# Substitutions in a nanobody directed at a DUF3168 domain-containing protein

The target was a DUF3168 domain-containing protein from Beutenbergiaceae.

Target sequence: MIDLTLVLTAAAGRLAAAGVADYEPDGVYPSGATGVVLKNMPTGPDRVVVLNAYQPGGTPDPNDPVETVMLQLRTRGIAYPPTDVDDLAEAAVAALSGHRAVWPGLYVSRSYRISSAQLGADQNRRQERTDNLHLTLTR

Starting nanobody, numbered sequentially rather than by an antibody scheme: QVQLQESGGGLVQAGGSLRLSCAASGNISSFNFLGWYRQAPGKEREFVAAIIGGGQLVYADSVKGRFTISRDNAKNTVYLQMNSLKPEDTAVYYCASGDKNYWGQGTQVTVSS

Backbone model:
Amino acid sequence: MIDLTLVLTAAAGRLAAAGVADYEPDGVYPSGATGVVLKNMPTGPDRVVVLNAYQPGGTPDPNDPVETVMLQLRTRGIAYPPTDVDDLAEAAVAALSGHRAVWPGLYVSRSYRISSAQLGADQNRRQERTDNLHLTLTR
Amino acid sequence: QVQLQESGGGLVQAGGSLRLSCAASGNISSFNFLGWYRQAPGKEREFVAAIIGGGQLVYADSVKGRFTISRDNAKNTVYLQMNSLKPEDTAVYYCASGDKNYWGQGTQVTVSS
């Protein structure tokens, strides 16, 4: 079974390598940064991609090394323009989508978006959305 | 070992409805992922719908508004209500659980035009 923490840190590293967002392992970012955070939506910075991972299960075949993971991006943009969230989310999805990609510490044989949803604004008028990706990994 | 058994498939005309059930041999109330995938002949298995985390519902864009996933924790059962069925929905439907790496044998859904 794949280590979901490894999936999260690899995805964060991929976003940083692609120039989509900064990744600091302690989750602390200056005002005005675009940051990646694991698991929980932070108070700041305004622009952030929050990563979560879920394992939907697979075939219990010990000779099949293939693992399936759902990676969820919860993206928040600056308050204005309200479409900033969409620009950030689409850049992040593009960086994480594809075939035979090498993320930091992880080989991803296939990844693609399976769904997205607009979540509306928070109390500071920062729009949020989710995008869910299907990942196929080989161990 | 948790086992999953799908049921409720069948032959239905386009525009019709079916309800799929997935009975689990173990307690599903704490599962972080409960969902459905499908596979048509000659195609890769694709995501349909899931309940993730604390109850968030996720649907593939191709089924949004037509399919509804739900669960009954007391019966250890996950349901997929499929409405407004199209021939493109024809596939074997598989239940999936995040706590064990098992797929059931699936249940065939055939939608005739």
């Amino acid at each position: 079974m794949i280590d979901l923490t490894l999936v999260l840190t690899a995805a964060a590293g991929r976003l940083a390598a692609a120039g989509v967002a900064d990744y600091e392992p302690d989750g602390v970012y200056p005002s005005g940064a675009t940051g990646v955070v694991l698991k929980n939506m932070p108070t700041g910075p305004d622009r952030v991609v929050v990563l979560n991972a879920y394992q939907p299960g697979g075939t219990p075949d010990p000779n099949d090394p293939v693992e399936t993971v759902m990676l969820q991006l919860r993206t928040r943009g600056i308050a204005y323009p309200p479409t900033d969230v969409d620009d950030l989310a689409e850049a992040a999805v593009a960086a994480l989508s594809g075939h035979r990609a090498v993320w930091p510490g992880l080989y991803v044989s296939r990844s693609y978006r399976i769904s997205s949803a607009q979540l509306g604004a928070d109390q500071n008028r920062r729009q949020e959305r989710t995008d869910n990706l299907h990942l196929t990994l080989t161990r | 070992q948790v086992q999953l058994q799908e049921s409720g498939g069948g032959l239905v005309q386009a525009g019709g409805s079916l309800r799929l059930s997935c009975a689990a041999s173990g307690n599903i109330s704490s599962f972080n992922f409960l969902g459905w995938y499908r596979q048509a002949p000659g195609k890769e298995r694709e995501f349909v719908a899931a309940i993730i985390g604390g109850g968030q519902l996720v649907y593939a864009d191709s089924v949004k508004g037509r399919f509804t996933i739900s669960r009954d924790n007391a019966k250890n059962t996950v349901y997929l209500q499929m409405n407004s069925l199209k021939p493109e929905d024809t596939a074997v439907y598989y239940c999936a659980s995040g706590d064990k790496n098992y797929w059931g044998q699936g249940t065939q859904v055939t939608v005739s035009s």

All structures and outcomes were computational predictions, and none was tested experimentally.

## Histidine in place of Gly98 and arginine in place of Lys100

In the binder's CDR3 loop, Gly98 grazed target Gln55 and Pro56, while Lys100 had no consistent partner. The mutant scored below the starting design, which remained the incumbent. His98 only brushed target Gln55, Pro56 and Gly57, and Arg100 formed a backbone hydrogen bond with target Gly58. The added bulk at position 98 may have outweighed that bond, although the substitutions were not separated.

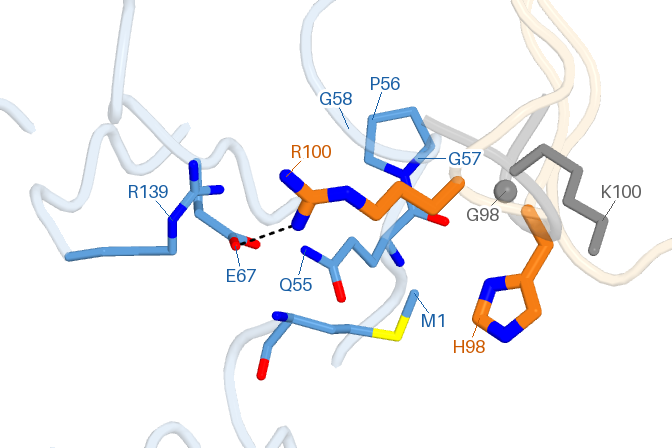
Arginine in place of Lys100 and histidine in place of Gly98 near target Gln55 to Gly58, with old side chains gray, new ones orange and target residues blue. In every panel, a dashed line is a polar contact in that particular model; some don't hold up in repeat predictions, and the text doesn't count them.

## Valine in place of Ile52 and of Tyr59

In CDR2, binder Ile52 rested against target Tyr54 and Met70, and Tyr59 lightly touched target Ile114 and Ser115. This mutant was predicted to bind better and became the incumbent. Val52 retained only target Tyr54, and Val59 grazed target Ser115. Binder Asp61 gained contact with that serine, while Phe33 lost target Met70. Smaller side chains may have let the neighboring framework settle against the target strand.

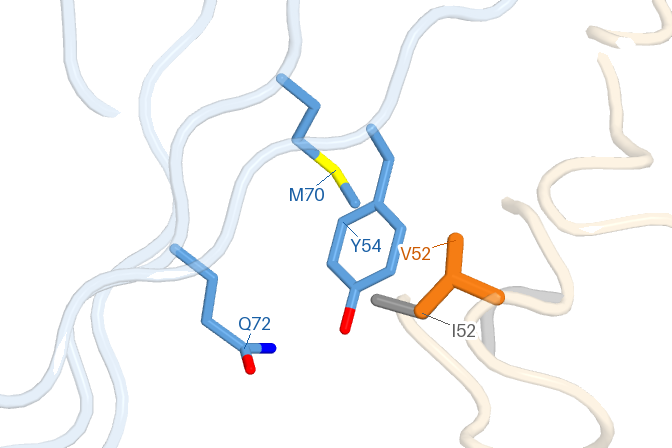
Valine in place of Ile52, with target Tyr54, Met70 and Gln72.

## Glutamate in place of Phe33

Binder Phe33, in CDR1, lay against target Gln55 and Pro56. The mutant scored far below the incumbent and could not be placed reliably on the target. Aromatic rings pack well against proline, and a charged carboxylate was probably a poor replacement at this sheltered position.

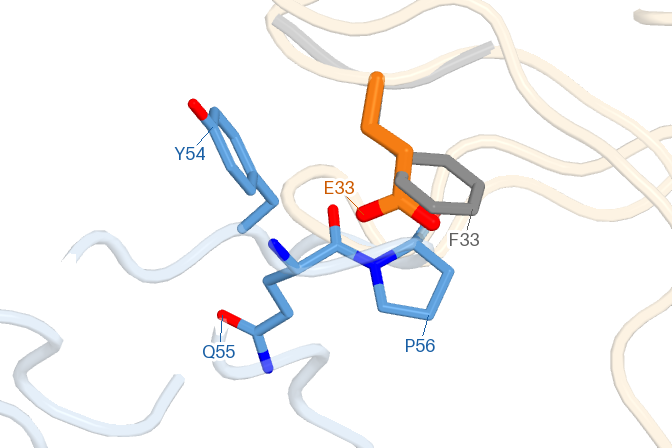
Glutamate in place of Phe33, superimposed on the earlier pose, with target Tyr54, Gln55 and Pro56.

## Isoleucine in place of Gln56

Gln56 of the binder's CDR2 was hydrogen-bonded to target Gln72. Predicted binding was far worse with isoleucine, and no dependable binding mode emerged. A hydrocarbon side chain cannot form that bond, which suggested that this position needed a polar group.

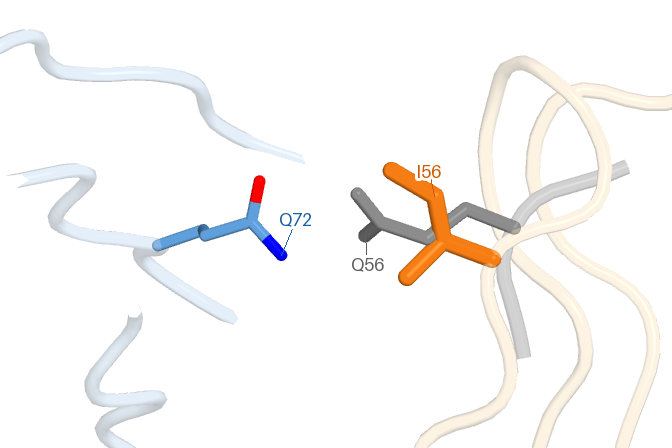
Isoleucine in place of Gln56, with target Gln72.

## Aspartate in place of Asn32 and alanine in place of Val58

Binder Asn32 (CDR1) contacted target Tyr54, and Val58 (CDR2) sat against target Met70 and Asn132. The pair scored far below the incumbent, leaving the binder's placement uncertain. A new charge beside the aromatic ring, reduced packing by alanine, or both could have been responsible.

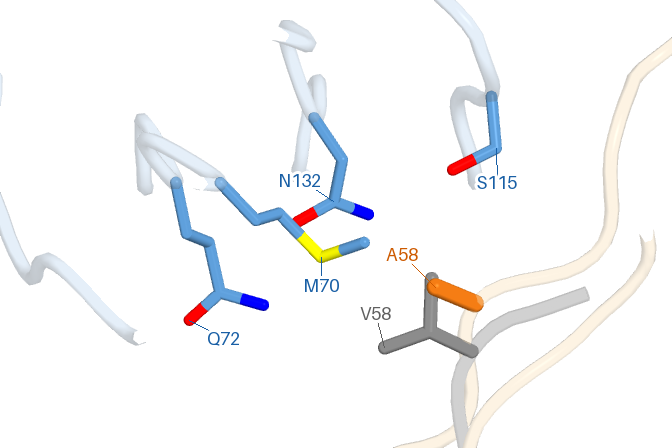
Alanine in place of Val58, with target Met70, Gln72, Ser115 and Asn132.

## Tyrosine in place of Val52 and glutamate in place of Tyr102

Binder Val52 touched target Tyr54, while Tyr102 in CDR3 covered target Gly57 and Gly58. The mutant was predicted to bind far worse, and its contacts could not be assigned with confidence. Tyrosine may have been too large for the valine's space, but a contribution from glutamate could not be excluded.

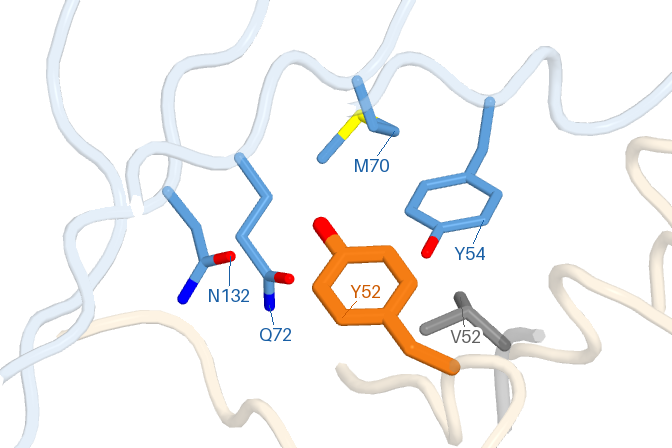
Tyrosine in place of Val52, with target Tyr54, Met70, Gln72 and Asn132.

## Aspartate in place of Asn32 and threonine in place of Asn101

Binder Asn32 leaned on target Tyr54, and Asn101 in CDR3 skimmed target Gly57. This mutant scored below the incumbent. It adopted a different pose, in which Asp32 contacted target Arg100 and hydrogen-bonded to target Tyr107 and Ser109, while Thr101 hydrogen-bonded to target Arg110. The added negative charge may have favored this arginine-bearing surface, but the new bonds apparently did not compensate for leaving the earlier arrangement.

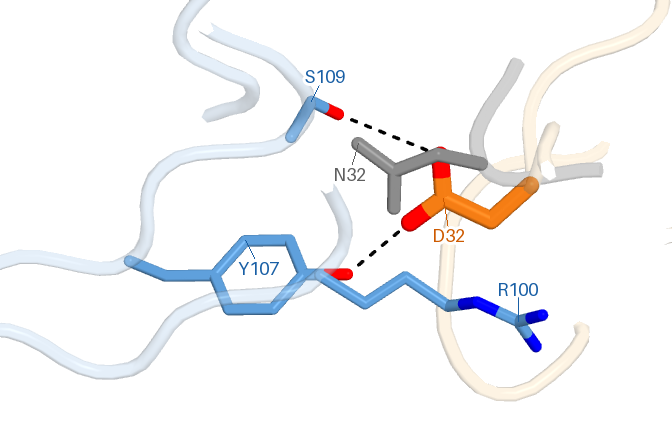
Aspartate in place of Asn32, with the earlier binder superimposed on the mutant's pose near target Arg100, Tyr107 and Ser109.

## Aspartate in place of Tyr102

Binder Tyr102 lay over target loop residues Gly57 and Gly58. The mutant scored far above the incumbent and replaced it, carrying Val52 and Val59 forward. Asp102 itself only grazed target Pro56 and Gly57. Elsewhere, binder Gly98 gained a backbone hydrogen bond with target Gln55 and Phe33 reached target Tyr54, although Val58 lost target Met70. Because aspartate formed no salt bridge, the benefit was probably indirect, with removal of the ring perhaps letting CDR3 align more closely with the target backbone.

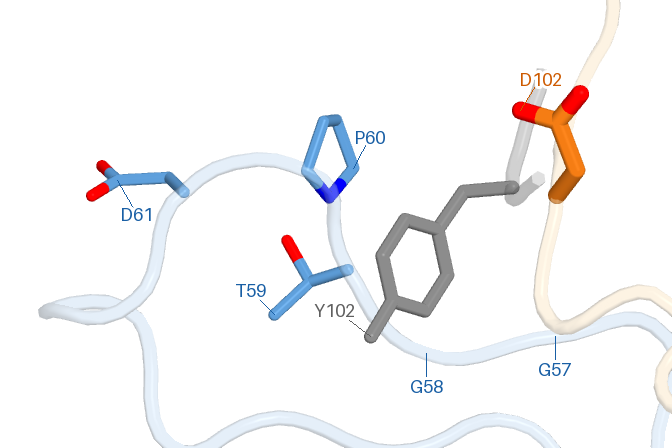
Aspartate in place of Tyr102, with target Gly57, Gly58, Thr59 and Pro60.

## Tyrosine in place of Phe33 and alanine in place of Val58

Binder Phe33 now spanned target Tyr54, Gln55 and Pro56, and Val58 met target Asn132. Predicted binding was far worse, with no well-defined complex. Tyrosine preserved the ring, but its hydroxyl may have been hard to accommodate. Alanine at position 58 had now appeared in two large losses, which cast suspicion on it without isolating its effect.

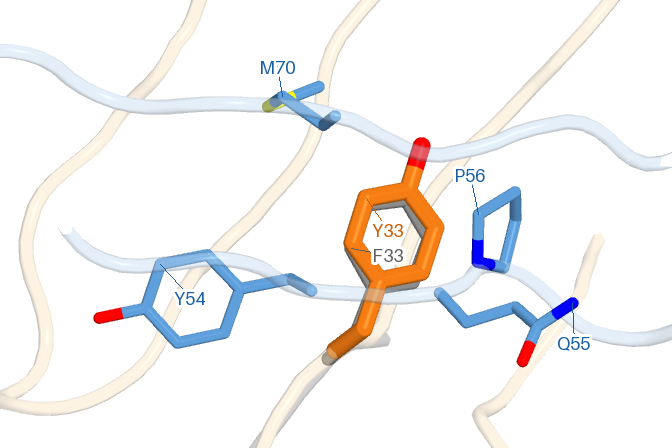
Tyrosine in place of Phe33, with target Tyr54, Gln55, Pro56 and Met70.

## Valine in place of Gly98

The backbone of binder Gly98 was hydrogen-bonded to those of target Gln55 and Pro56. This single substitution scored far below the incumbent and gave no trustworthy pose. Glycine permits close approach and unusual backbone angles, and a branched side chain probably obstructed the pairing.

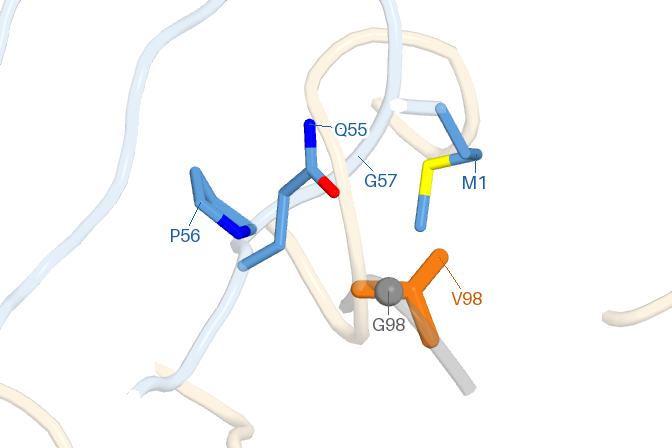
Valine in place of Gly98, superimposed on the earlier pose, with target Met1, Gln55, Pro56 and Gly57.

## Leucine in place of Val52 and phenylalanine in place of Gly98

Binder Val52 abutted target Tyr54, and Gly98 paired with the target backbone at Gln55 and Pro56. The mutant was predicted to bind far worse, and its orientation was unresolved. Crowding at position 98 would fit the earlier results there, although leucine's different branching may also have mattered.

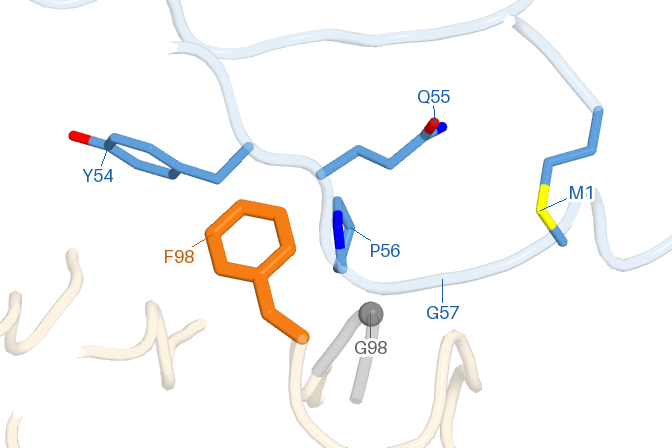
Phenylalanine in place of Gly98, with target Met1 and Tyr54 to Gly57.

## Valine in place of Ala96 and glutamine in place of Gly98

In CDR3, binder Ala96 touched target Pro56, close to the backbone bonds from Gly98 to target Gln55 and Pro56. The combination scored far below the incumbent. Val96 contacted target Pro56 and Gly57, but Gln98 lost the glycine's bonds and merely brushed target Gln55 and Gly57. Binder Ser97 and Lys100 gained backbone bonds with target Gly57 and Gly58, respectively, while Phe33 lost target Tyr54 and Gln55, and Tyr37 lost target Thr68. The pairing seemed to have slid along the target loop at the expense of aromatic packing.

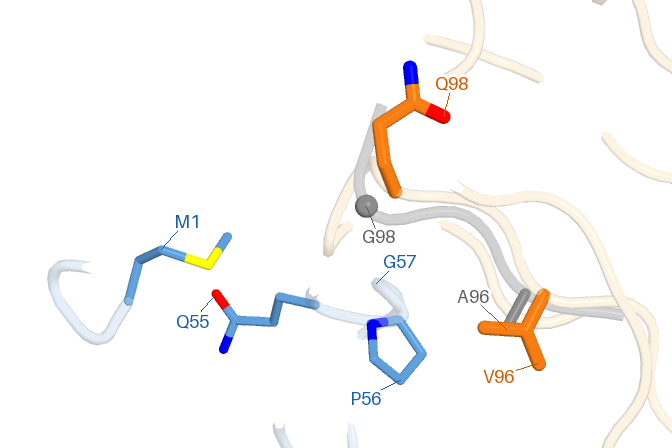
Glutamine in place of Gly98 and valine in place of Ala96, with target Met1, Gln55, Pro56 and Gly57.

## Asparagine in place of Phe33 and histidine in place of Asp102

Binder Phe33 covered target Tyr54 to Pro56, whereas Asp102 made only glancing contact with target Pro56 and Gly57. Far worse binding was predicted, and the complex was too uncertain to interpret. Loss of the phenyl ring was a plausible cause, as with glutamate, but histidine also returned a ring to position 102.

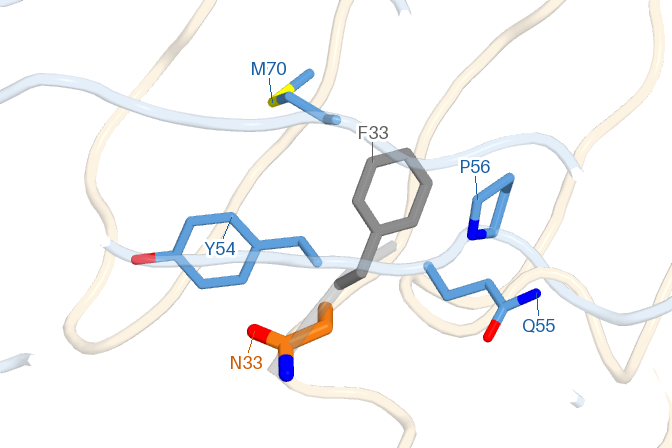
Asparagine in place of Phe33, superimposed on the earlier pose, with target Tyr54, Gln55, Pro56 and Met70.

## Tyrosine in place of Val59

This substitution restored the starting residue where binder Val59 grazed target Ser115. The mutant scored far below the incumbent. Tyr59 again lightly touched target Ile114 and Ser115, but binder Tyr37 lost target Thr68, Asp61 lost target Ser115, and Gly98 lost its bond to target Gln55. Valine therefore mattered in this background despite its slight contact, possibly by influencing how the whole binder was seated.

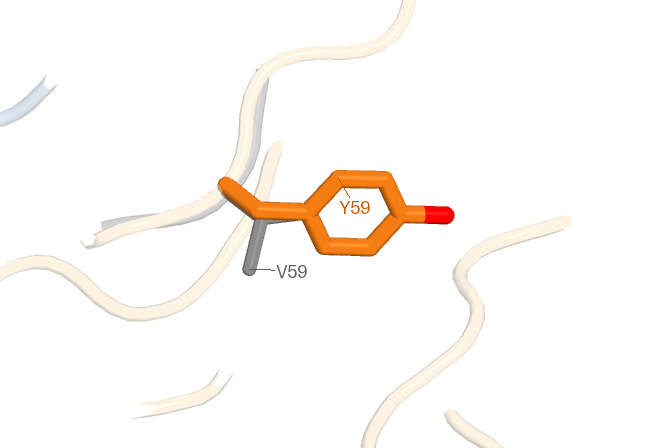
Tyrosine in place of Val59, with no target residue near enough to be drawn.

## Aspartate in place of Asn32 and asparagine in place of Ser97

Binder Asn32 rested on target Tyr54, and Ser97 in CDR3 shared a backbone hydrogen bond with target Pro56. The mutant was predicted to bind far worse. Asp32 kept the tyrosine contact, but Asn97 had no stable partner, binder Ala96 lost target Pro56, and Gly98 lost its bond to target Gln55. Binder Tyr37 gained a hydrogen bond to target His134, and Val58 regained target Met70. The losses suggested a disturbed CDR3, although every mutant carrying Asp32 had scored below its incumbent.

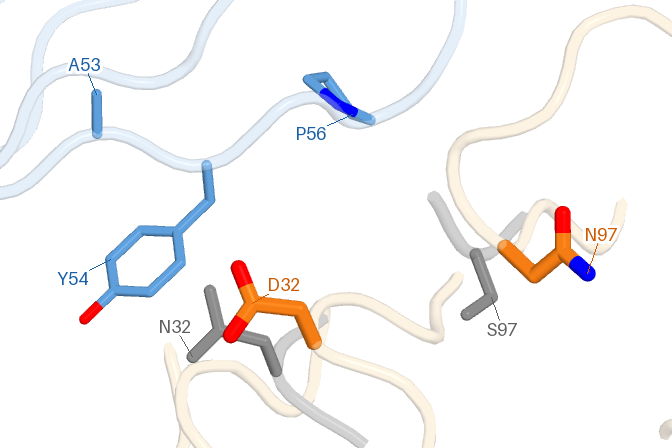
Asparagine in place of Ser97 and aspartate in place of Asn32, with target Ala53, Tyr54 and Pro56.

## Serine in place of Gly53

Gly53 in the binder's CDR2 just reached target Tyr54. With serine, the design scored far below the incumbent and lacked a reliable pose. So faint a contact did not explain the result, but the loop may have required a backbone shape favored by glycine.

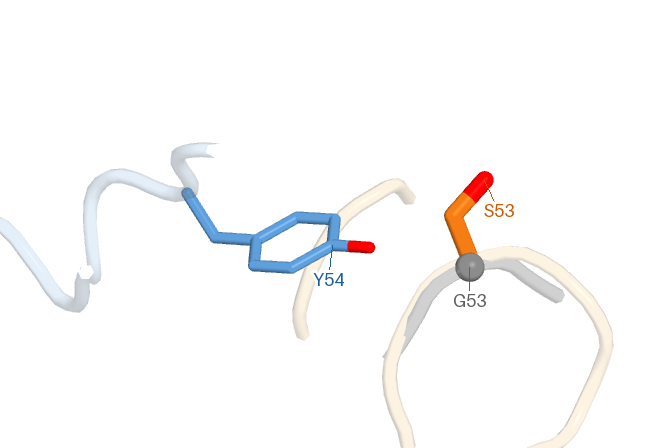
Serine in place of Gly53, with target Tyr54.

## Final design and what the predictions favored

The best design carried valine in place of both Ile52 and Tyr59, and aspartate in place of Tyr102. It was predicted to bind far better than the starting nanobody, with a confidently modelled interface.

Final sequence: QVQLQESGGGLVQAGGSLRLSCAASGNISSFNFLGWYRQAPGKEREFVAAIVGGGQLVVADSVKGRFTISRDNAKNTVYLQMNSLKPEDTAVYYCASGDKNDWGQGTQVTVSS

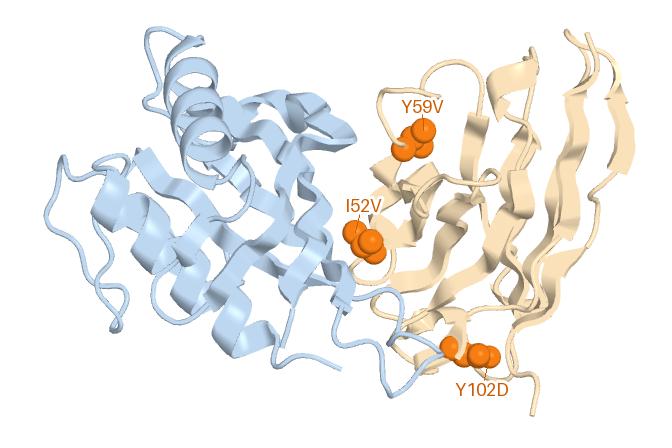
The final complex, with the target pale blue, the binder pale orange and the substituted side chains as orange spheres.

The predictions favored a binder that fitted closely around target Tyr54 to Gly58. Small CDR3 residues suited this stretch, with Ala96 against target Pro56 and with Ser97 and Gly98 pairing with the target backbone. The binder's aromatic Phe33, Tyr37 and Trp103 surrounded the same proline, while its neutral Asn32 and compact Val52 met target Tyr54.

On the neighboring strands, the favored design placed aromatic Phe47 against target Met70 and Ile114, polar Gln56 at target Gln72, and Val58 against target Asn132. Binder Asp61 and Lys64 hydrogen-bonded to the target backbone at Ile114 and Ser116, respectively. At the margins, Val59 and Asp102 were each preferred to tyrosine despite making little direct contact.

The clearest changes to avoid in the binder, based on single substitutions, were adding a side chain at Gly53 or Gly98, exchanging Phe33 for an acidic residue, and making Gln56 hydrophobic. Aspartate at position 32, alanine at 58 and larger residues at 52, 96 or 97 were disfavored only as parts of paired substitutions, so their individual costs remained uncertain.